# Fitting a minibinder to a Bacillales NUDIX protein

Exposed β-strands pose a mixed chemical problem: their backbone edges need hydrogen-bond partners, while their side chains place greasy surfaces right beside charged groups. The target here, a NUDIX domain-containing protein from Bacillales, presents such a site to an 85-residue minibinder.

Target sequence: MIRTVSLCVIRRGEELLLEEFFDEDVGITYYRPIGGTVEYGESSKITVIREVKEEIDADISEPILIGIIENIFNYQDQIGHENDFIYEAELNL

Starting binder: MKTKYIFIKIEPGSGLATLVAFVNGAVYEGDDDIEVEIDIEYNEEEDIFDVDLTVTDEDGEELLSSYSKVLLDEELKKEIIEELN

A model of the two together, with the target as the first chain:
């Protein structure tokens, strides 16, 4: 199954707002911007607005699309396939 | 009940551009037991970046590998090309 994901890069000067994860199965620390799966019928822009509200109860400036990633990866003998819409925004004021 | 988010300073040359270029928009950190290798190449013909990521343990066993094609807006693209040079 191919996933469509939308991620929002939130800047504060030289800092980025990221979630820290620890993958216990392989012992890796990684960081991600706020975001999630784009649901049927929802645009990628609306997805990031919704996810930021759900995750940290915050409003953001109008998201700007800054990139798209096609990613195919191997993890624990499984193939993952994602298409990511990458937005940039600021926390409201 | 909410996931904790923190502001993290990312050094120039590995900041926003590097984050956007990675697997699922993620940044992987290595340590004494984990090696993270990233190869970023600008494809002039397609005007995109090809990104290869490999994470291995200290025995050389692959934990994760990723191949990505990354399309960025013009401003961010220029920033990354400058960093690669």
């Amino acid at each position: 199954m191919i996933r469509t994901v939308s991620l929002c890069v939130i800047r504060r000067g030289e800092e980025l707002l990221l979630e820290e994860f620890f993958d216990e199965d392989v012992g890796i620390t990684y960081y991600r911007p706020i975001g999630g799966t784009v649901e049927y019928g929802e645009s990628s822009k609306i997805t990031v607005i919704r996810e930021v509200k759900e995750e940290i109860d915050a409003d953001i400036s109008e998201p700007i699309l800054i990139g798209i990633i096609e990613n195919i990866f191997n993890y624990q003998d499984q193939i993952g396939h994602e298409n990511d819409f990458i937005y940039e925004a600021e926390l409201n004021l | 009940m909410k996931t904790k988010y923190i502001f993290i300073k990312i050094e120039p040359g590995s900041g926003l551009a590097t984050l956007v270029a990675f697997v699922n928009g993620a940044v992987y950190e290595g340590d004494d037991d984990i090696e993270v290798e990233i190869d970023i190449e600008y494809n002039e013909e397609e005007d995109i970046f090809d990104v290869d990521l490999t994470v291995t343990d200290e025995d050389g066993e692959e934990l994760l590998s990723s191949y990505s094609k990354v399309l960025l807006d013009e401003e961010l693209k220029k920033e990354i090309i400058e960093e690669l040079n």

At the outset, the binder's first strand pairs with the target at Leu18, its fourth strand runs along target residues 68 to 74, and a loop meets target Thr29 and Tyr31. Each step makes one or two replacements in the current lead, the best binder so far, and is judged against it. All structures are modeled, and all effects on binding are estimates that no experiment has tested.

## Step 1: Valine 27 to isoleucine

The binder's loop residue Val27 forms a backbone hydrogen bond with target Tyr31. Isoleucine is predicted to be tolerated, and the current lead stays unchanged.

Ile27 keeps the bond and adds packing against Tyr31, but binder Tyr5 loses some contacts. The gains and losses may cancel.

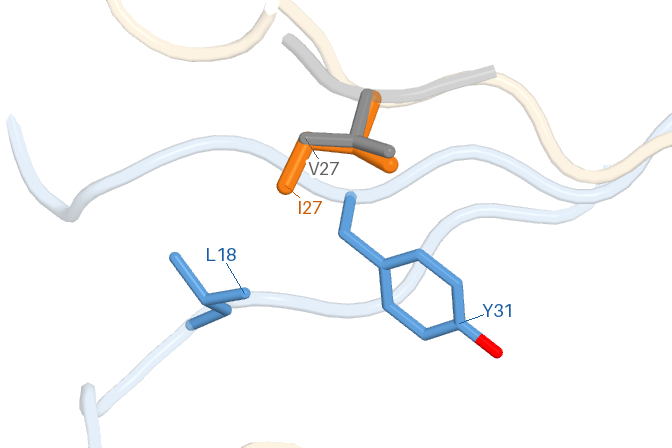
Valine 27 to isoleucine, with the old side chain gray, the new one orange, and target Leu18 and Tyr31 blue. Here and below, any dashes link polar atoms that lie close in one sampled model; the text follows the consensus of the predictions, so the two can differ.

## Step 2: Glutamate 29 to arginine and leucine 76 to phenylalanine

In the same binder loop, Glu29 pairs with the backbone of target Thr29 and both touches and hydrogen-bonds to Tyr31. Leu76, in the binder's second helix, grazes target Ile66. Predicted stability hardly moves, so neither replacement is kept.

Arg29 loses the hydrogen bond to Tyr31 while Phe76 rests against Ile66, possibly an even trade.

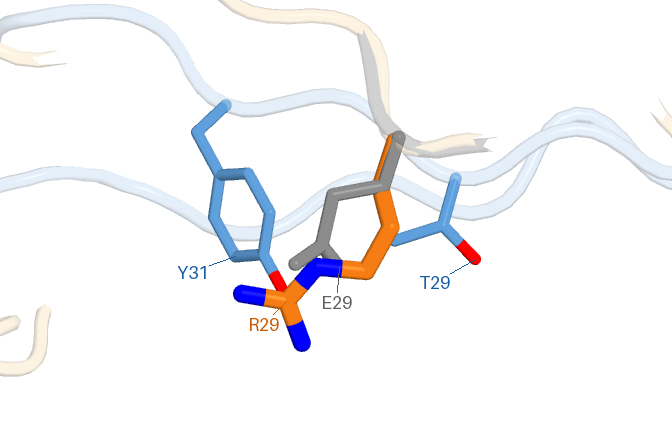
Glutamate 29 to arginine, beside target Thr29 and Tyr31.

## Step 3: Tyrosine 5 to tryptophan

Tyr5, on the binder's first strand, contacts target Leu17, Leu18, Ile34, Glu55 and Ile56 and hydrogen-bonds to Glu19. The replacement is predicted to be advantageous and enters the current lead.

The binder shifts, and Trp5 lies against target Arg11, Arg12, Glu15, Leu16, Leu17 and Leu91. Binder Ile6 loses its backbone bond to target Leu18, while binder Phe22 reaches target Pro33. The broad indole ring plausibly suits leucines and the hydrocarbon stems of charged residues, although the shift itself may contribute.

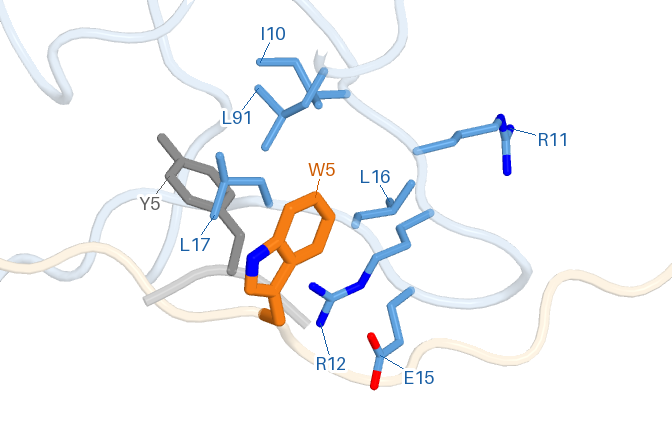
Tyrosine 5 to tryptophan near target Arg12, Leu17 and Leu91, with the old binder overlaid on the new pose.

## Step 4: Leucine 76 to glutamine

Binder Leu76 now sits against target Ile66. Glutamine is predicted to destabilize the complex, so leucine stays.

Gln76 only brushes target Arg11 and Ile66. A polar amide is probably a poorer partner for isoleucine, and new contacts along the binder's first strand do not compensate.

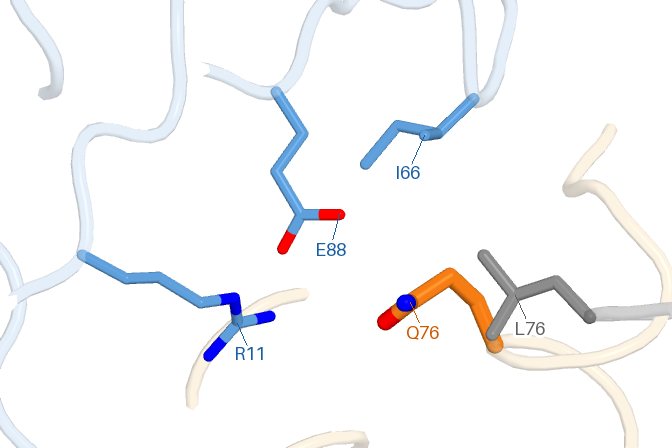
Leucine 76 to glutamine, with target Arg11, Ile66 and Glu88.

## Step 5: Tryptophan 5 to phenylalanine and serine 68 to glutamine

Binder Trp5 covers the patch around target Leu17 and Leu91, and Ser68, on the binder's fourth strand, hydrogen-bonds to target Asn71. The pair is predicted to be tolerated, with no gain, and is not adopted.

Phe5 contacts target Leu17, Glu19, Ile34 and Ile56, much as tyrosine does. Gln68 exchanges the hydrogen bond for packing against target Ile69 and Asn71. Added backbone bonds to target Leu18 and Glu20 may offset the loss of the larger ring.

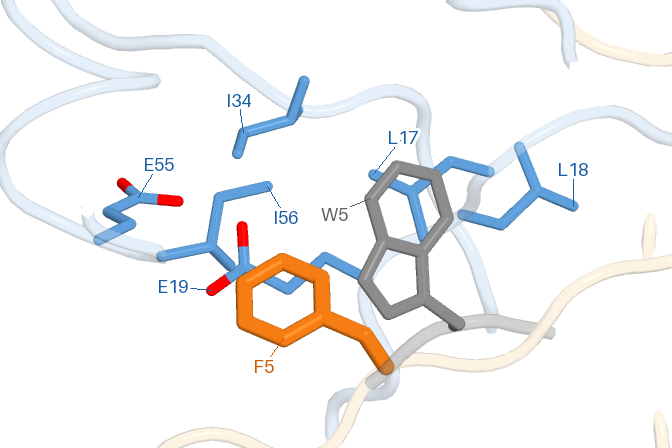
Tryptophan 5 to phenylalanine near target Leu17, Glu19, Ile34 and Ile56, with the old binder overlaid on the new pose.

## Step 6: Phenylalanine 7 to lysine and isoleucine 8 to leucine

Both binder loop residues meet target Glu14, Phe7 by packing and Ile8 through a backbone hydrogen bond. Together, the replacements are predicted to stabilize the complex, and both are carried forward.

Lys7 forms a salt bridge with Glu14, while Leu8 gives up the backbone bond and leans on target Leu16. Pairing opposite charges and bringing leucines together could each help, and their shares cannot be separated.

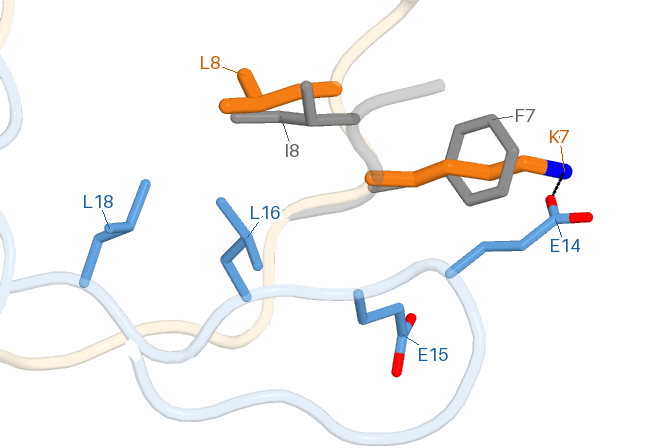
Phenylalanine 7 to lysine and isoleucine 8 to leucine, with target Glu14, Glu15, Leu16 and Leu18.

## Step 7: Glutamate 62 to tyrosine

Glu62, in a binder loop, makes glancing contact with target Asn74. Tyrosine here is predicted to be damaging and is dropped.

Tyr62 finds no lasting partner on the target. The contacts do not explain the decline.

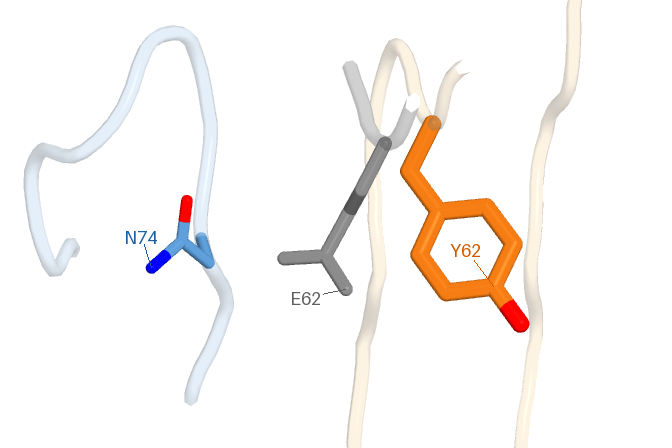
Glutamate 62 to tyrosine, near target Asn74.

## Step 8: Leucine 19 to glutamine and valine 27 to alanine

Leu19, in the binder's first helix, lightly touches target Val9, Ile69 and Ile86, while binder Val27 bonds to the backbone of target Tyr31. The predicted effect is destabilizing, and the current lead stands.

Ala27 preserves the backbone bond, but Gln19 makes no consistent contact, and binder Val23 loses target Asn71 and Asp84. An amide facing hydrophobic residues may be responsible, as may the smaller side chain at 27.

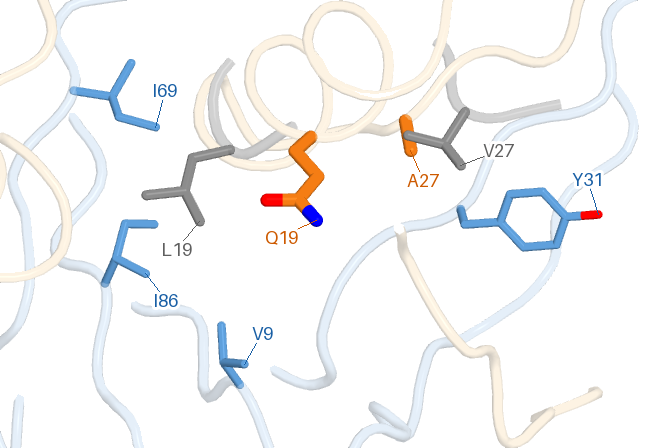
Leucine 19 to glutamine and valine 27 to alanine, with target Val9, Tyr31, Ile69 and Ile86.

## Step 9: Leucine 19 to arginine and aspartate 73 to methionine

Binder Leu19 skims that same hydrophobic patch, and the binder's loop residue Asp73 holds target Ile66 through packing and a backbone bond. This combination is predicted to be damaging and is set aside.

Met73 retains the aspartate's contacts, whereas Arg19 brings its positive charge close to target Arg11. Repulsion is a likely contributor, though the methionine is not tested alone.

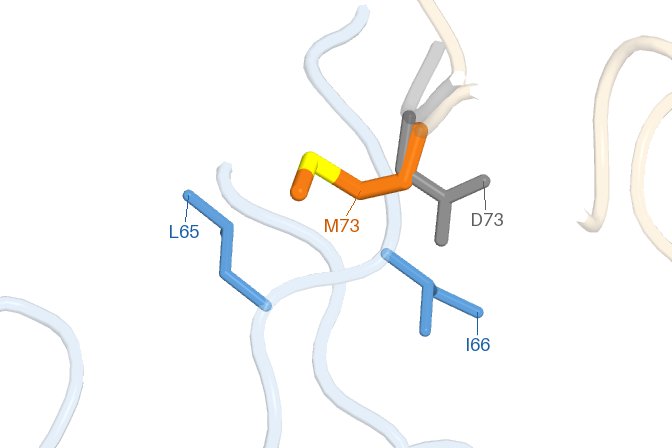
Aspartate 73 to methionine, beside target Leu65 and Ile66.

## Step 10: Leucine 19 to methionine and leucine 71 to valine

Binder Leu19 only just reaches target Ile86 and its neighbors, while Leu71, on the binder's fourth strand, pairs with the backbone of target Ile68. These replacements are predicted to be advantageous, and both join the current lead.

Met19 settles against target Ile66 and Ile86, and Val71 maintains the strand pairing. Methionine's longer, flexible, nonpolar chain may close a gap, while valine's preference for strands could also help.

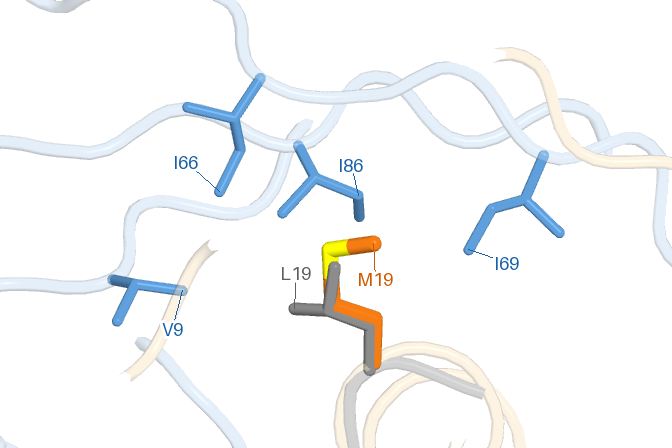
Leucine 19 to methionine, among target Val9, Ile66, Ile69 and Ile86.

## Step 11: Valine 20 to tyrosine

Val20, in the binder's first helix, is in marginal contact with target Ile69. Tyrosine is predicted to destabilize the complex severely, and valine remains.

Tyr20 has no stable contact, binder Met19 loses target Ile86, and binder Phe22 loses target Leu16 and its bond to Arg32. The bulky ring probably disturbs how the helix sits.

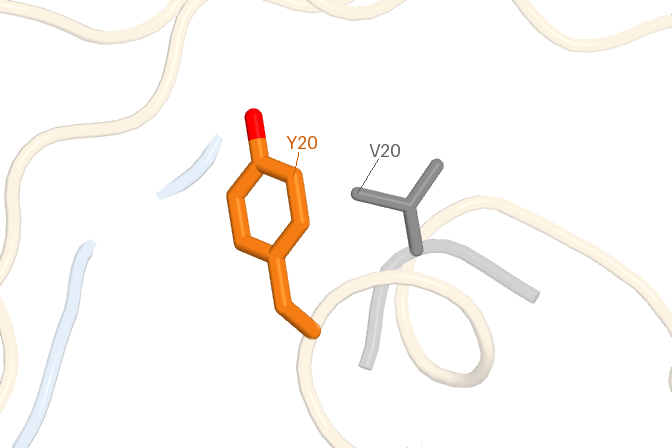
Valine 20 to tyrosine, with the old binder overlaid on the new pose and no target residue close enough to draw.

## Step 12: Proline 12 to isoleucine

Pro12 lies in a binder loop with no persistent target contact. The replacement is predicted to be neutral and is not retained.

Ile12 does not engage the target either, which likely explains the lack of effect.

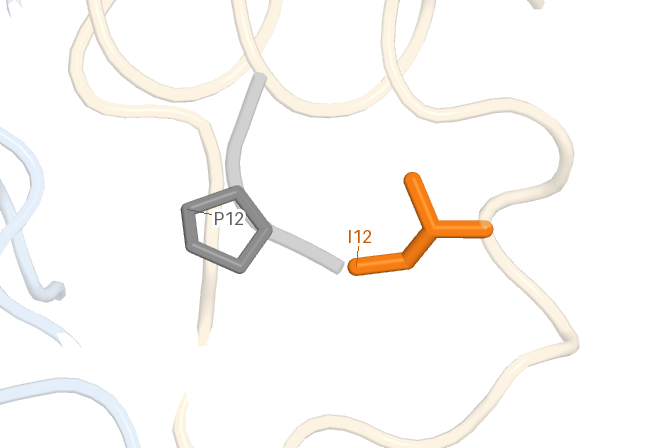
Proline 12 to isoleucine, with the old binder overlaid on the new pose and no target residue within drawing range.

## Step 13: Phenylalanine 22 to isoleucine and tyrosine 28 to phenylalanine

From the binder's first helix, Phe22 nestles among target Leu16, Leu18, Tyr31, Arg32 and Pro33, with a backbone hydrogen bond to Arg32. The binder's loop residue Tyr28 lies against target Ile28 and Tyr30. The pair is predicted to be damaging and is discarded.

Phe28 keeps the tyrosine's contacts, but Ile22 retains only Pro33. This suggests that a shorter, branched side chain cannot fill the ring's space.

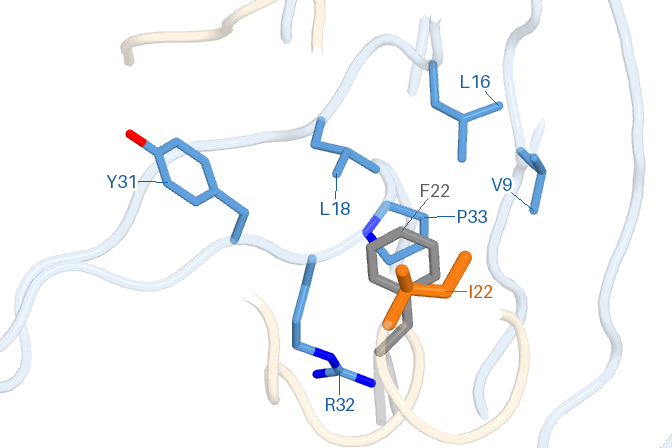
Phenylalanine 22 to isoleucine, with target Leu16, Leu18, Tyr31, Arg32 and Pro33.

## Step 14: Glycine 25 to valine and valine 70 to isoleucine

Gly25, in a binder loop, grazes target Tyr30, and Val70, on the binder's fourth strand, contacts target Ile69. Strong destabilization is predicted, so neither replacement survives.

Ile70 still meets Ile69, but Val25 finds no steady partner, and binder Met19 and Phe22 both lose contacts. A β-branched residue may distort the loop and the adjoining helix, although Ile70 could share the blame.

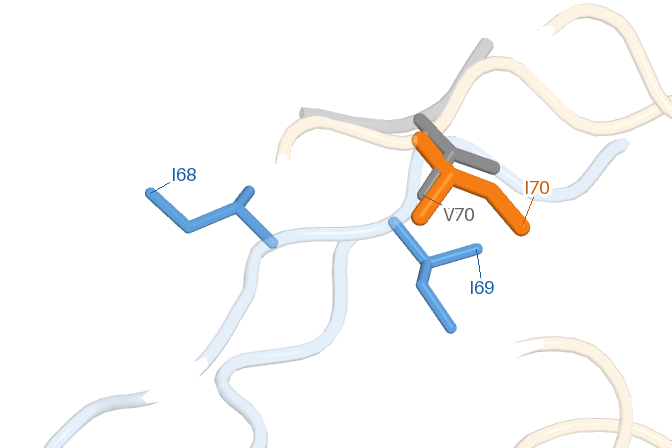
Valine 70 to isoleucine, beside target Ile68 and Ile69.

## Step 15: Tryptophan 5 to phenylalanine

In the current lead, Trp5 spans target Ile10, Arg12, Glu15, Leu16, Leu17 and Leu91. On its own, phenylalanine is predicted to be highly damaging, and tryptophan stays.

Phe5 holds only Arg12, Glu15 and Leu17, so it seems too small for this patch. Its tolerance in step 5 comes with an earlier lead, a second replacement and a different ring location, a reminder that context matters.

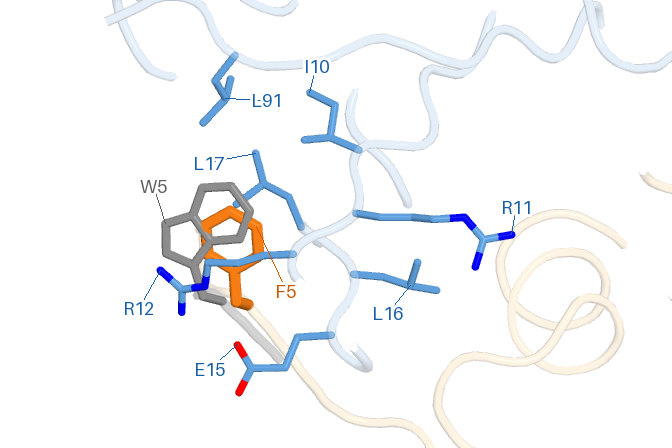
Tryptophan 5 to phenylalanine, with target Ile10, Arg12, Glu15, Leu16, Leu17 and Leu91.

## Step 16: Isoleucine 6 to leucine and glycine 25 to phenylalanine

Ile6, on the binder's first strand, bonds to the backbone of target Leu16 and touches Leu18 and Tyr31. Binder Gly25 skims target Tyr30. The replacements are predicted to destabilize the complex and are left behind.

Leu6 keeps the same partners and Phe25 gains target Tyr30 and Arg32, while binder Glu29 loses packing against target Thr29. The contacts offer no clear explanation, but the loop may need glycine's flexibility.

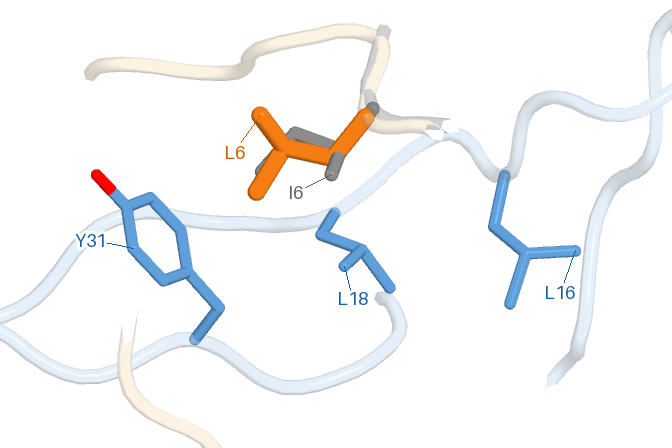
Isoleucine 6 to leucine, with target Leu16, Leu18 and Tyr31.

## Step 17: Lysine 4 to arginine and serine 65 to lysine

On the binder's first strand, Lys4 forms a backbone bond with target Leu18 and a salt bridge with Glu20. On its fourth, Ser65 pairs with the backbone of target Asn74. This step is predicted to be severely damaging and is rejected.

Both new residues preserve those interactions, yet binder Trp5 loses target Leu91, and binder Met19 loses target Ile66 and Ile86. The cost may lie in this distant loosening, which cannot be assigned to either replacement.

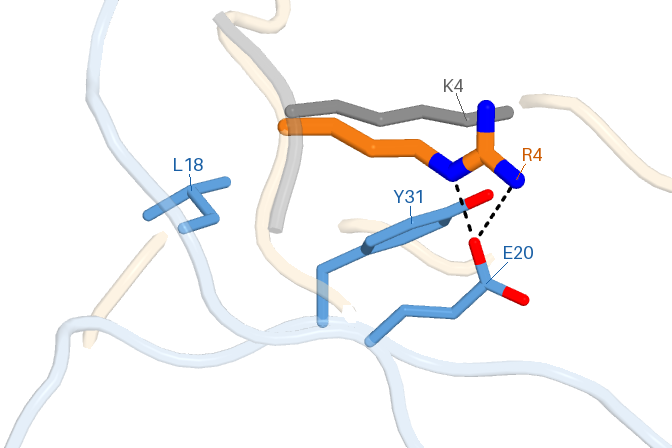
Lysine 4 to arginine, near target Leu18, Glu20 and Tyr31.

## Step 18: Lysine 2 to phenylalanine and isoleucine 6 to tyrosine

Lys2, on the binder's first strand, engages target Glu20 through a backbone bond and a salt bridge. Binder Ile6 meets target Leu16, Leu18 and Tyr31. A less stable complex is predicted, leaving the current lead in place.

Tyr6 reproduces the isoleucine's contacts, while Phe2 keeps only the backbone bond. The missing charge pair is a plausible cause, though extra bulk at position 6 may also count.

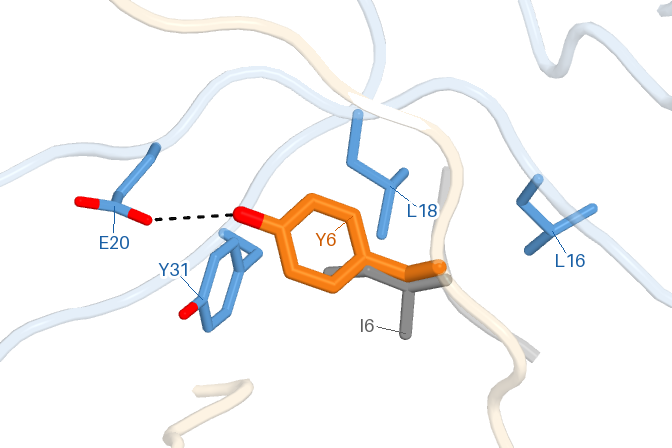
Isoleucine 6 to tyrosine, with target Leu16, Leu18, Glu20 and Tyr31.

## The resulting design

The best design overall is the lead from step 10, whose complex is predicted to be far more stable than the starting one, with a confidently modeled interface. It carries tyrosine 5 to tryptophan, phenylalanine 7 to lysine, isoleucine 8 to leucine, leucine 19 to methionine and leucine 71 to valine.

Final binder: MKTKWIKLKIEPGSGLATMVAFVNGAVYEGDDDIEVEIDIEYNEEEDIFDVDLTVTDEDGEELLSSYSKVVLDEELKKEIIEELN

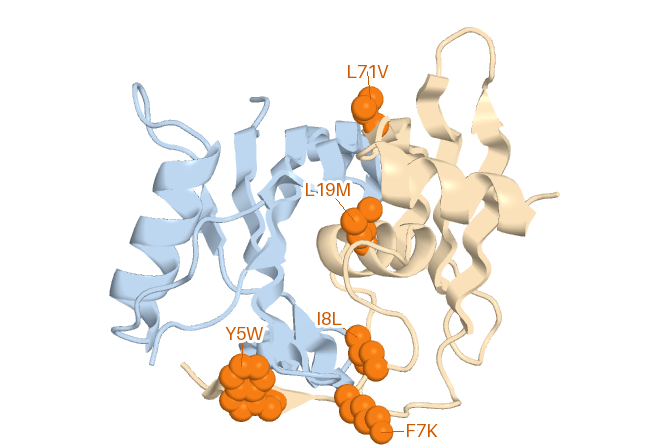
The whole final complex, with the target pale blue, the binder pale orange and the side chains that differ from the start as orange spheres.

## What this target wants from a binder

The predictions favor a framework of backbone hydrogen bonds: binder positions 2, 4 and 6 along target Leu16 to Glu20, positions 27 and 29 against target Tyr31 and Thr29, and positions 65 to 73 along target Ile66 to Asn74.

On that framework, they favor a large aromatic side chain at binder position 5, where tryptophan has the most direct support. Paired replacements also point to a flexible hydrophobic residue at 19, an aromatic ring at 22, leucine at 8, valine at 71 and glycine at 25. Position 76 does better when nonpolar. Lysines at 2, 4 and 7 complement target Glu20 and Glu14.

The predictions argue against polar or positive side chains at binder position 19 and a bulky ring at 20. They also warn against replacements that keep their own contacts but loosen the packing of binder Trp5, Met19 or Phe22.